The target is a HAD family phosphatase from Nitrososphaera sp.

Target sequence: MMIFDLHGTLVSFEIDYDRLRKELGANFNSDFTRIMESISKLGENDRKAAFAMLDDFELNSLDTLKIKDHARNVLEKARKKDYIICLVTLQGKKPTSEIMKRLEISNKFDYVVTRDDVVPRLEQISRCLKKFNVLGQDTLVIGDKAHDYHSASTLQCKAYLVRREGGIPFMSLGELQEII

Starting nanobody, numbered sequentially along the chain: QVQLVESGGGPVEAGGSLRLSCAASGRTSSIYTMAWFRQAPGKEREFLSVLKWSDGSTSIADSVKGRFTMSRDPAKITVYLQMNGLKPEDTAVYYCAADFLRLQLNPRLASIYQDWGQGTQVTVSS

Backbone model:
Amino acid sequence: MMIFDLHGTLVSFEIDYDRLRKELGANFNSDFTRIMESISKLGENDRKAAFAMLDDFELNSLDTLKIKDHARNVLEKARKKDYIICLVTLQGKKPTSEIMKRLEISNKFDYVVTRDDVVPRLEQISRCLKKFNVLGQDTLVIGDKAHDYHSASTLQCKAYLVRREGGIPFMSLGELQEII
Amino acid sequence: QVQLVESGGGPVEAGGSLRLSCAASGRTSSIYTMAWFRQAPGKEREFLSVLKWSDGSTSIADSVKGRFTMSRDPAKITVYLQMNGLKPEDTAVYYCAADFLRLQLNPRLASIYQDWGQGTQVTVSS
């Protein structure tokens, strides 16, 4: 099984997070320096409203949407190898569906876990393992941030980051295409 | 985490033989593959051989086929590289590597291995 993160791993687009933090702070009278942590402290109705604001913000940011170099080839090669392919993302279900539709990659994934399903990356990866009854030893996780590696490692998955970050294992998508 | 310790390196005359050992410790029950690589001065790491832990099957690089043989001792959780007919061009640091991922990746690529030994020097004199 392979598990991919979306933003920063397979795709890129520009989000004005400073403007998003200001709008969230104004609407909920709170500090949103750490957006997902601050949202987790809201009551249920306010959390739903905050997720709706994030969905709109993410959808309106897709003018700069690009697929990363080698990402299509990696997904195609993984499917030819008959791997189970999952997507995990902190993006909302609506923006994730729109991204996948625009890039014509919706059919590359057997299972998609968004922030609307569960927020912690650990729980997102755990759901993928449970869904297909697959062990961490049979799972490769590809992300772009330290929490991707640490969450995967806690679940005994092998993991790489597509960007260099400290002493964490790095692998470009070009190299990943070669090891598959 | 798996710790790997190579041994059995040293000076040897051309045409001679050496047996390298790599002892694994730590989370050794998770080991799926073990491999030997070498690195000559100023060169990239070169694949030599790989062993699948489940059945002891091996694959060996064409450059050393017929001279080098990989084997294991499951009781000691140790792999060996038997090197015969040694040449001065075999002079390198020899590394052991291990991987736990059961997904079919290319085992000849050093980038798939996250657990490495510190290496053992082999010096072949003419």

All structures and binding effects described here are computed, not measured.

## Mutant 1: Asp99Asn

Asp99Asn removes a negative charge from CDR3, the nanobody's third binding loop. The starting design cannot be placed reliably on the target, so the contacts of Asp99 are unknown. Were the binder to take on this mutation, the predicted result would be weaker binding.

The mutant's placement is also uncertain. The charge may matter, and the starting design remains the current lead.

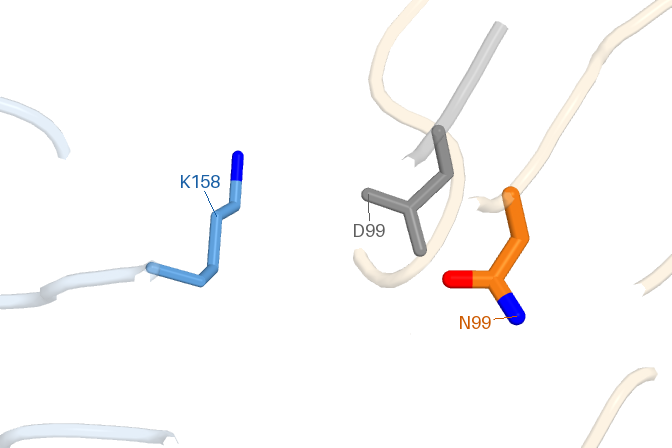
Asp99Asn near target Lys158, with the old side chain in gray, the new one in orange and the target residue in blue. Dashes in these pictures mark polar contacts in a single prediction; the discussion ignores those that don't recur across predictions.

## Mutant 2: Leu103Gln

Leu103, also in CDR3 and without known partners, trades its hydrophobic side chain for a polar amide. With Leu103Gln, the binder is predicted to bind less readily.

No dependable binding mode appears, so a need for hydrophobicity here is only a guess. Leucine stays.

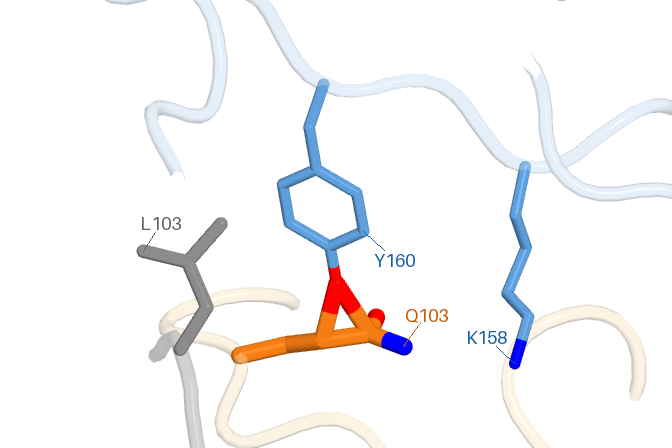
Leu103Gln with target Lys158 and Tyr160, the old binder overlaid on the new pose.

## Mutant 3: Phe100Asn

Phe100Asn replaces an aromatic ring in CDR3, its contacts undefined, with a small polar group. If tested, it should come out behind the current lead.

The complex remains too uncertain to show why, and the mutation is dropped.

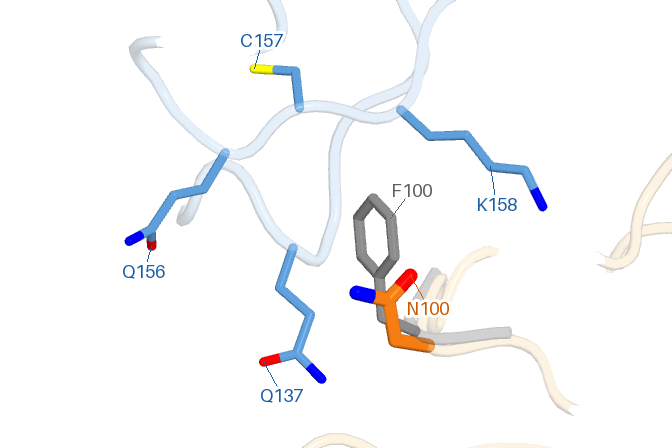
Phe100Asn with target Gln137, Gln156, Cys157 and Lys158.

## Mutant 4: Asp99Gln

Asp99, still without an assigned partner, becomes a longer, neutral residue. The expected result of Asp99Gln is a loss of binding strength.

The nanobody again finds no clear placement. Both amides fare worse than aspartate, which suggests that the charge is useful, and Asp99 is retained.

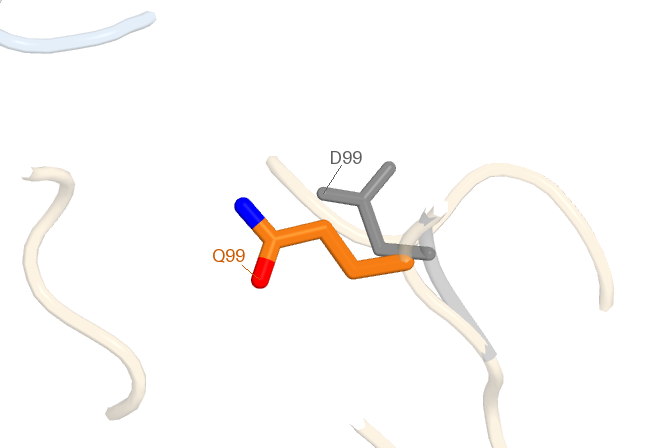
Asp99Gln, the old binder overlaid on the new pose, with no target residue near enough to draw.

## Mutant 5: Leu105Ile

Leu105Ile moves a side-chain branch closer to the backbone at a CDR3 position whose contacts are unresolved. The binder is now modelled as binding less readily.

There are no trustworthy contacts to explain this. The two residues are similarly hydrophobic, so shape may be what counts. Leu105 stays.

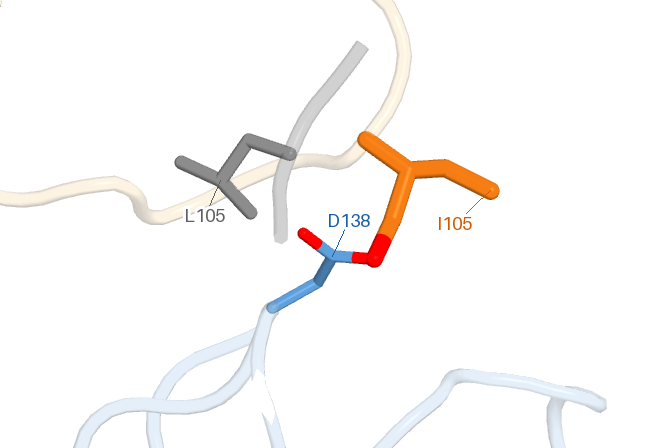
Leu105Ile with target Asp138, the old binder overlaid on the new pose.

## Mutant 6: Phe100Met

Phe100Met exchanges the ring, which has no established partner, for a flexible hydrophobic chain. In a test, it should finish about level with the current lead.

Met100 just grazes target Gln137. An aromatic ring seems dispensable here, but without a gain the mutation is not carried forward.

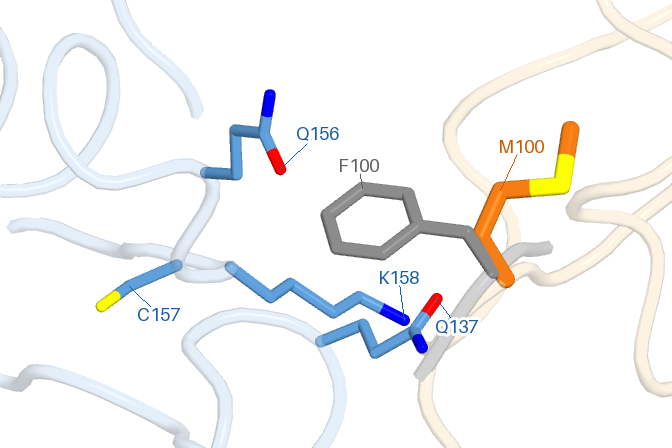
Phe100Met with target Gln137, Gln156, Cys157 and Lys158.

## Mutant 7: Phe100Glu

Phe100Glu puts a negative charge in place of the same unplaced ring. Were the binder to adopt it, predicted binding would weaken.

The mutant has no reliable pose and is set aside. With methionine tolerated and both asparagine and glutamate disfavored, position 100 appears to prefer a nonpolar side chain.

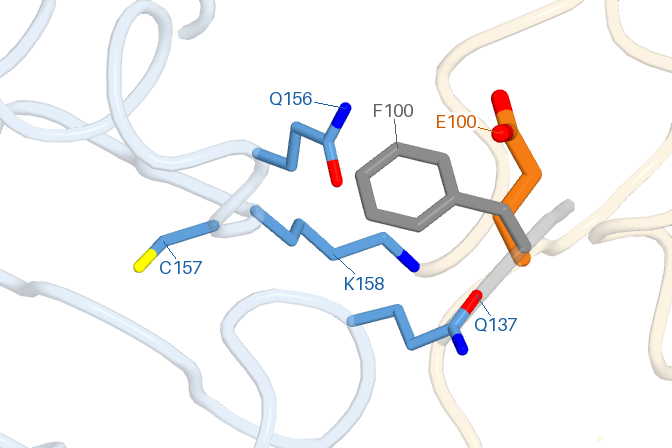
Phe100Glu with target Gln137, Gln156, Cys157 and Lys158.

## Mutant 8: Asn106Leu

Asn106Leu swaps a CDR3 amide of unknown contacts for a hydrocarbon of similar size. So changed, the binder is expected to engage the target less readily.

The binding mode stays unresolved. Asparagine might help shape the loop, though no contact demonstrates this. The current lead is unchanged.

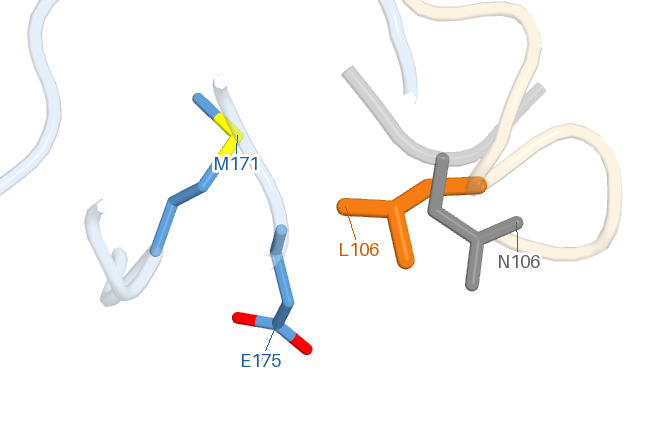
Asn106Leu with target Met171 and Glu175, the old binder overlaid on the new pose.

## Mutant 9: Leu101Ser

Leu101Ser replaces a bulky CDR3 side chain, its partners likewise unknown, with a small one bearing a hydroxyl. If tested, it should come out ahead of the current lead.

The nanobody now has a defined position. Ser101 hydrogen-bonds to the backbone of target Gln137, in a loop, and rests against target Lys158, in a strand. Serine probably allows a closer approach while offering a bond that leucine's side chain cannot make. This mutant becomes the current lead.

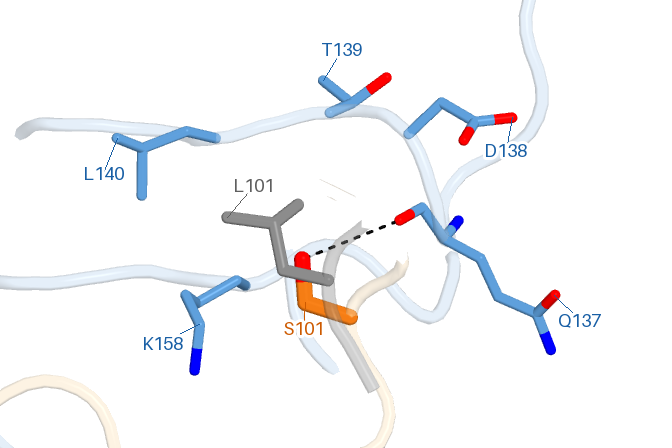
Leu101Ser with target Gln137, Asp138, Thr139, Leu140 and Lys158.

## Mutant 10: Leu103Trp

In the current lead, Leu103 lies against target Asp138 and Leu140. Leu103Trp installs the largest aromatic side chain there. Were the binder to take it on, the computed result would be a large loss of binding.

The complex can no longer be modelled with confidence. The rigid double ring may be too big for the available space, and it is rejected.

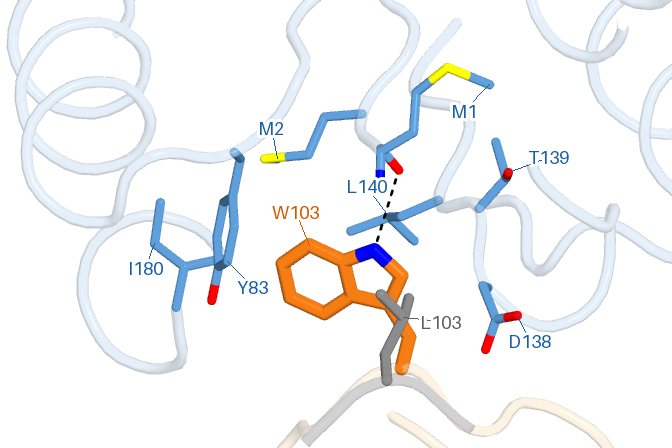
Leu103Trp with target Met1, Met2, Tyr83, Asp138, Thr139, Leu140 and Ile180.

## Mutant 11: Ser111His

Ser111 in CDR3 hydrogen-bonds to target Glu175, on a helix, and through its backbone to target Tyr160. Carrying Ser111His, the binder is predicted to bind much as before.

His111 keeps the backbone bond but loses the bond to Glu175, instead leaning on that residue and target Met171. The added packing plausibly offsets the lost bond. Serine is kept.

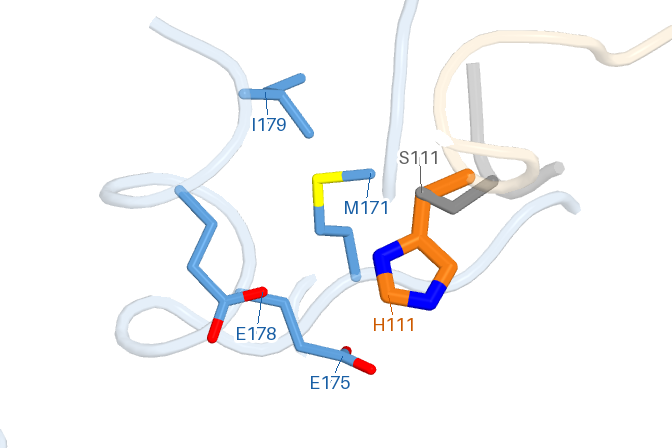
Ser111His with target Met171, Glu175, Glu178 and Ile179.

## Mutant 12: Leu109His

Leu109 in CDR3 makes only glancing contact with target Ile179, a helix residue. Leu109His substitutes a flat, polar ring. Put to the test, it should outperform the current lead.

His109 settles against Ile179. Elsewhere, binder Asn106 gains contact with Ile179, and binder Leu103 with target Lys158. Binder Phe100 leaves target Cys157 and Lys158, while binder Leu105 leaves target Ile180. The benefit may therefore come from a reseating of the loop as well as from the ring itself. Leu109His joins Leu101Ser in the current lead.

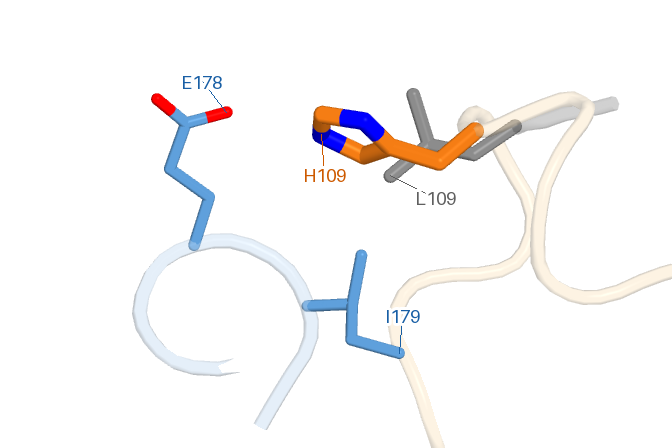
Leu109His with target Glu178 and Ile179.

## Mutant 13: Gln114Phe

Gln114 in CDR3 hydrogen-bonds to the backbone of target Ala159 and touches target Tyr160 and Pro169. Were the binder to acquire Gln114Phe, predicted binding would be essentially unchanged.

Phe114 loses the hydrogen bond, keeps the other two contacts and adds target Lys158, while binder Leu105 regains target Ile180. This looks like an even trade of polar bonding for packing, and the current lead stands.

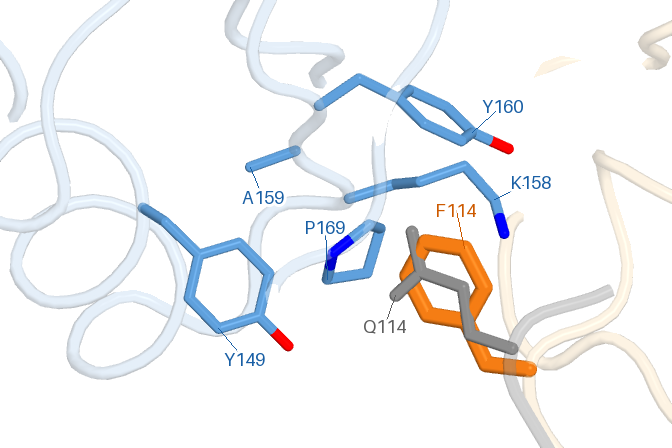
Gln114Phe with target Tyr149, Lys158, Ala159, Tyr160 and Pro169.

## Mutant 14: Leu103Phe

Leu103 now contacts target Asp138, Thr139, Leu140 and Lys158. Given a single aromatic ring by Leu103Phe, the binder is predicted to bind more readily.

Phe103 gives up Lys158, keeps the other partners and reaches target Met1, Met2 and Tyr83. Its backbone also hydrogen-bonds to that of target Gln137. Binder Arg102 gains a hydrogen bond to Gln137 and binder Leu105 meets target Ile180, although binder Ile112 loses contact with target Ile179.

Phenylalanine seems to fill a largely hydrophobic patch more fully than leucine. Tryptophan may overfill it, and glutamine, tried on the starting design, may be too polar. This mutant becomes the current lead.

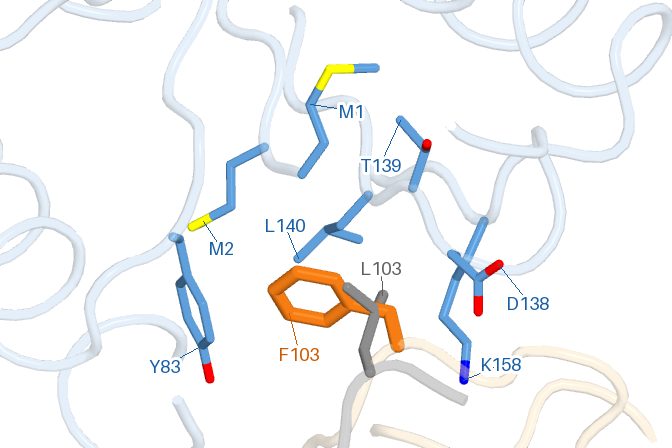
Leu103Phe with target Met1, Met2, Tyr83, Asp138, Thr139, Leu140 and Lys158.

## Mutant 15: Gln114Phe with Phe103 present

In this background, Gln114 hydrogen-bonds to target Tyr160 as well as the Ala159 backbone, and still lies against Tyr160 and Pro169. If Gln114Phe is tested here, it should come out roughly level with the current lead.

The ring contacts target Lys158, Tyr160 and Pro169, but glutamine's hydrogen bonds disappear, as does the bond from the backbone of binder Ile112 to Tyr160. Again, packing appears only to compensate, so Gln114 stays.

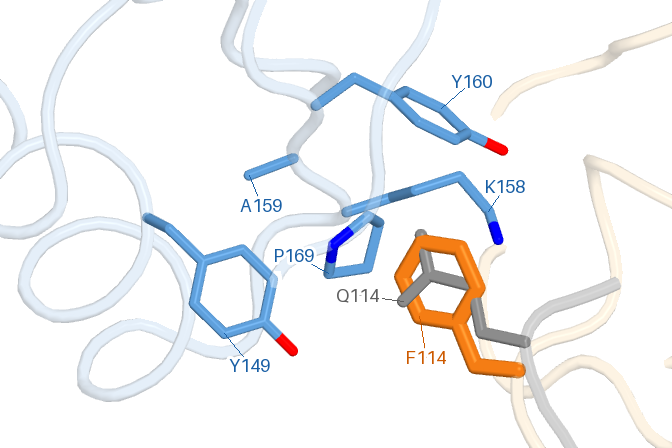
Gln114Phe with target Tyr149, Lys158, Ala159, Tyr160 and Pro169.

## The resulting design

The best design combines Leu101Ser, Leu103Phe and Leu109His. It is predicted to bind far better than the starting nanobody, and its interface is modelled with confidence.

Final sequence: QVQLVESGGGPVEAGGSLRLSCAASGRTSSIYTMAWFRQAPGKEREFLSVLKWSDGSTSIADSVKGRFTMSRDPAKITVYLQMNGLKPEDTAVYYCAADFSRFQLNPRHASIYQDWGQGTQVTVSS

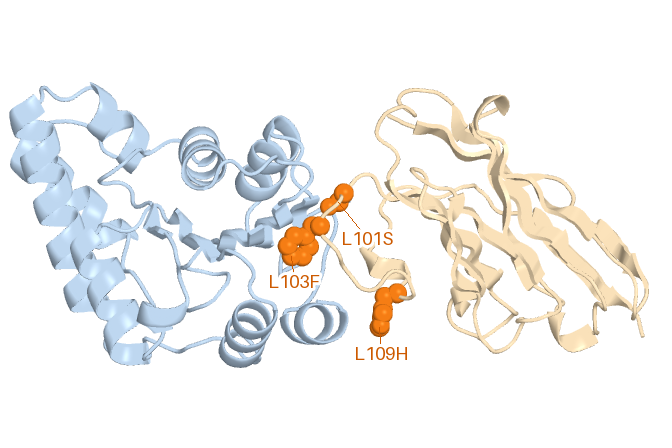
The whole final complex, with the target in pale blue, the binder in pale orange and the side chains that differ from the start as orange spheres.

## What this target wants

The predictions favor a CDR3 that pairs backbone hydrogen bonds with well-fitted packing. Along the target's Gln137 loop, they favor a small hydrogen-bonding serine at binder position 101 and a phenylalanine at 103 that reaches target Met1, Met2, Tyr83 and Leu140. Salt bridges join binder Arg102 to target Asp138 and binder Asp99 to target Lys158, so those charges look worth keeping.

Around target Ile179, the preferred binder residues are Leu105, Asn106 and His109. Binder Ser111, Ile112 and Gln114 hydrogen-bond along the target strand from Lys158 to Tyr160, where the rings tried at 111 and 114 bring no predicted gain.

The predictions argue most strongly against tryptophan at 103. With less structural support, since these mutations were tried before a pose emerged, they also disfavor neutral amides at 99, polar replacements at 100 or 103, isoleucine at 105 and leucine at 106.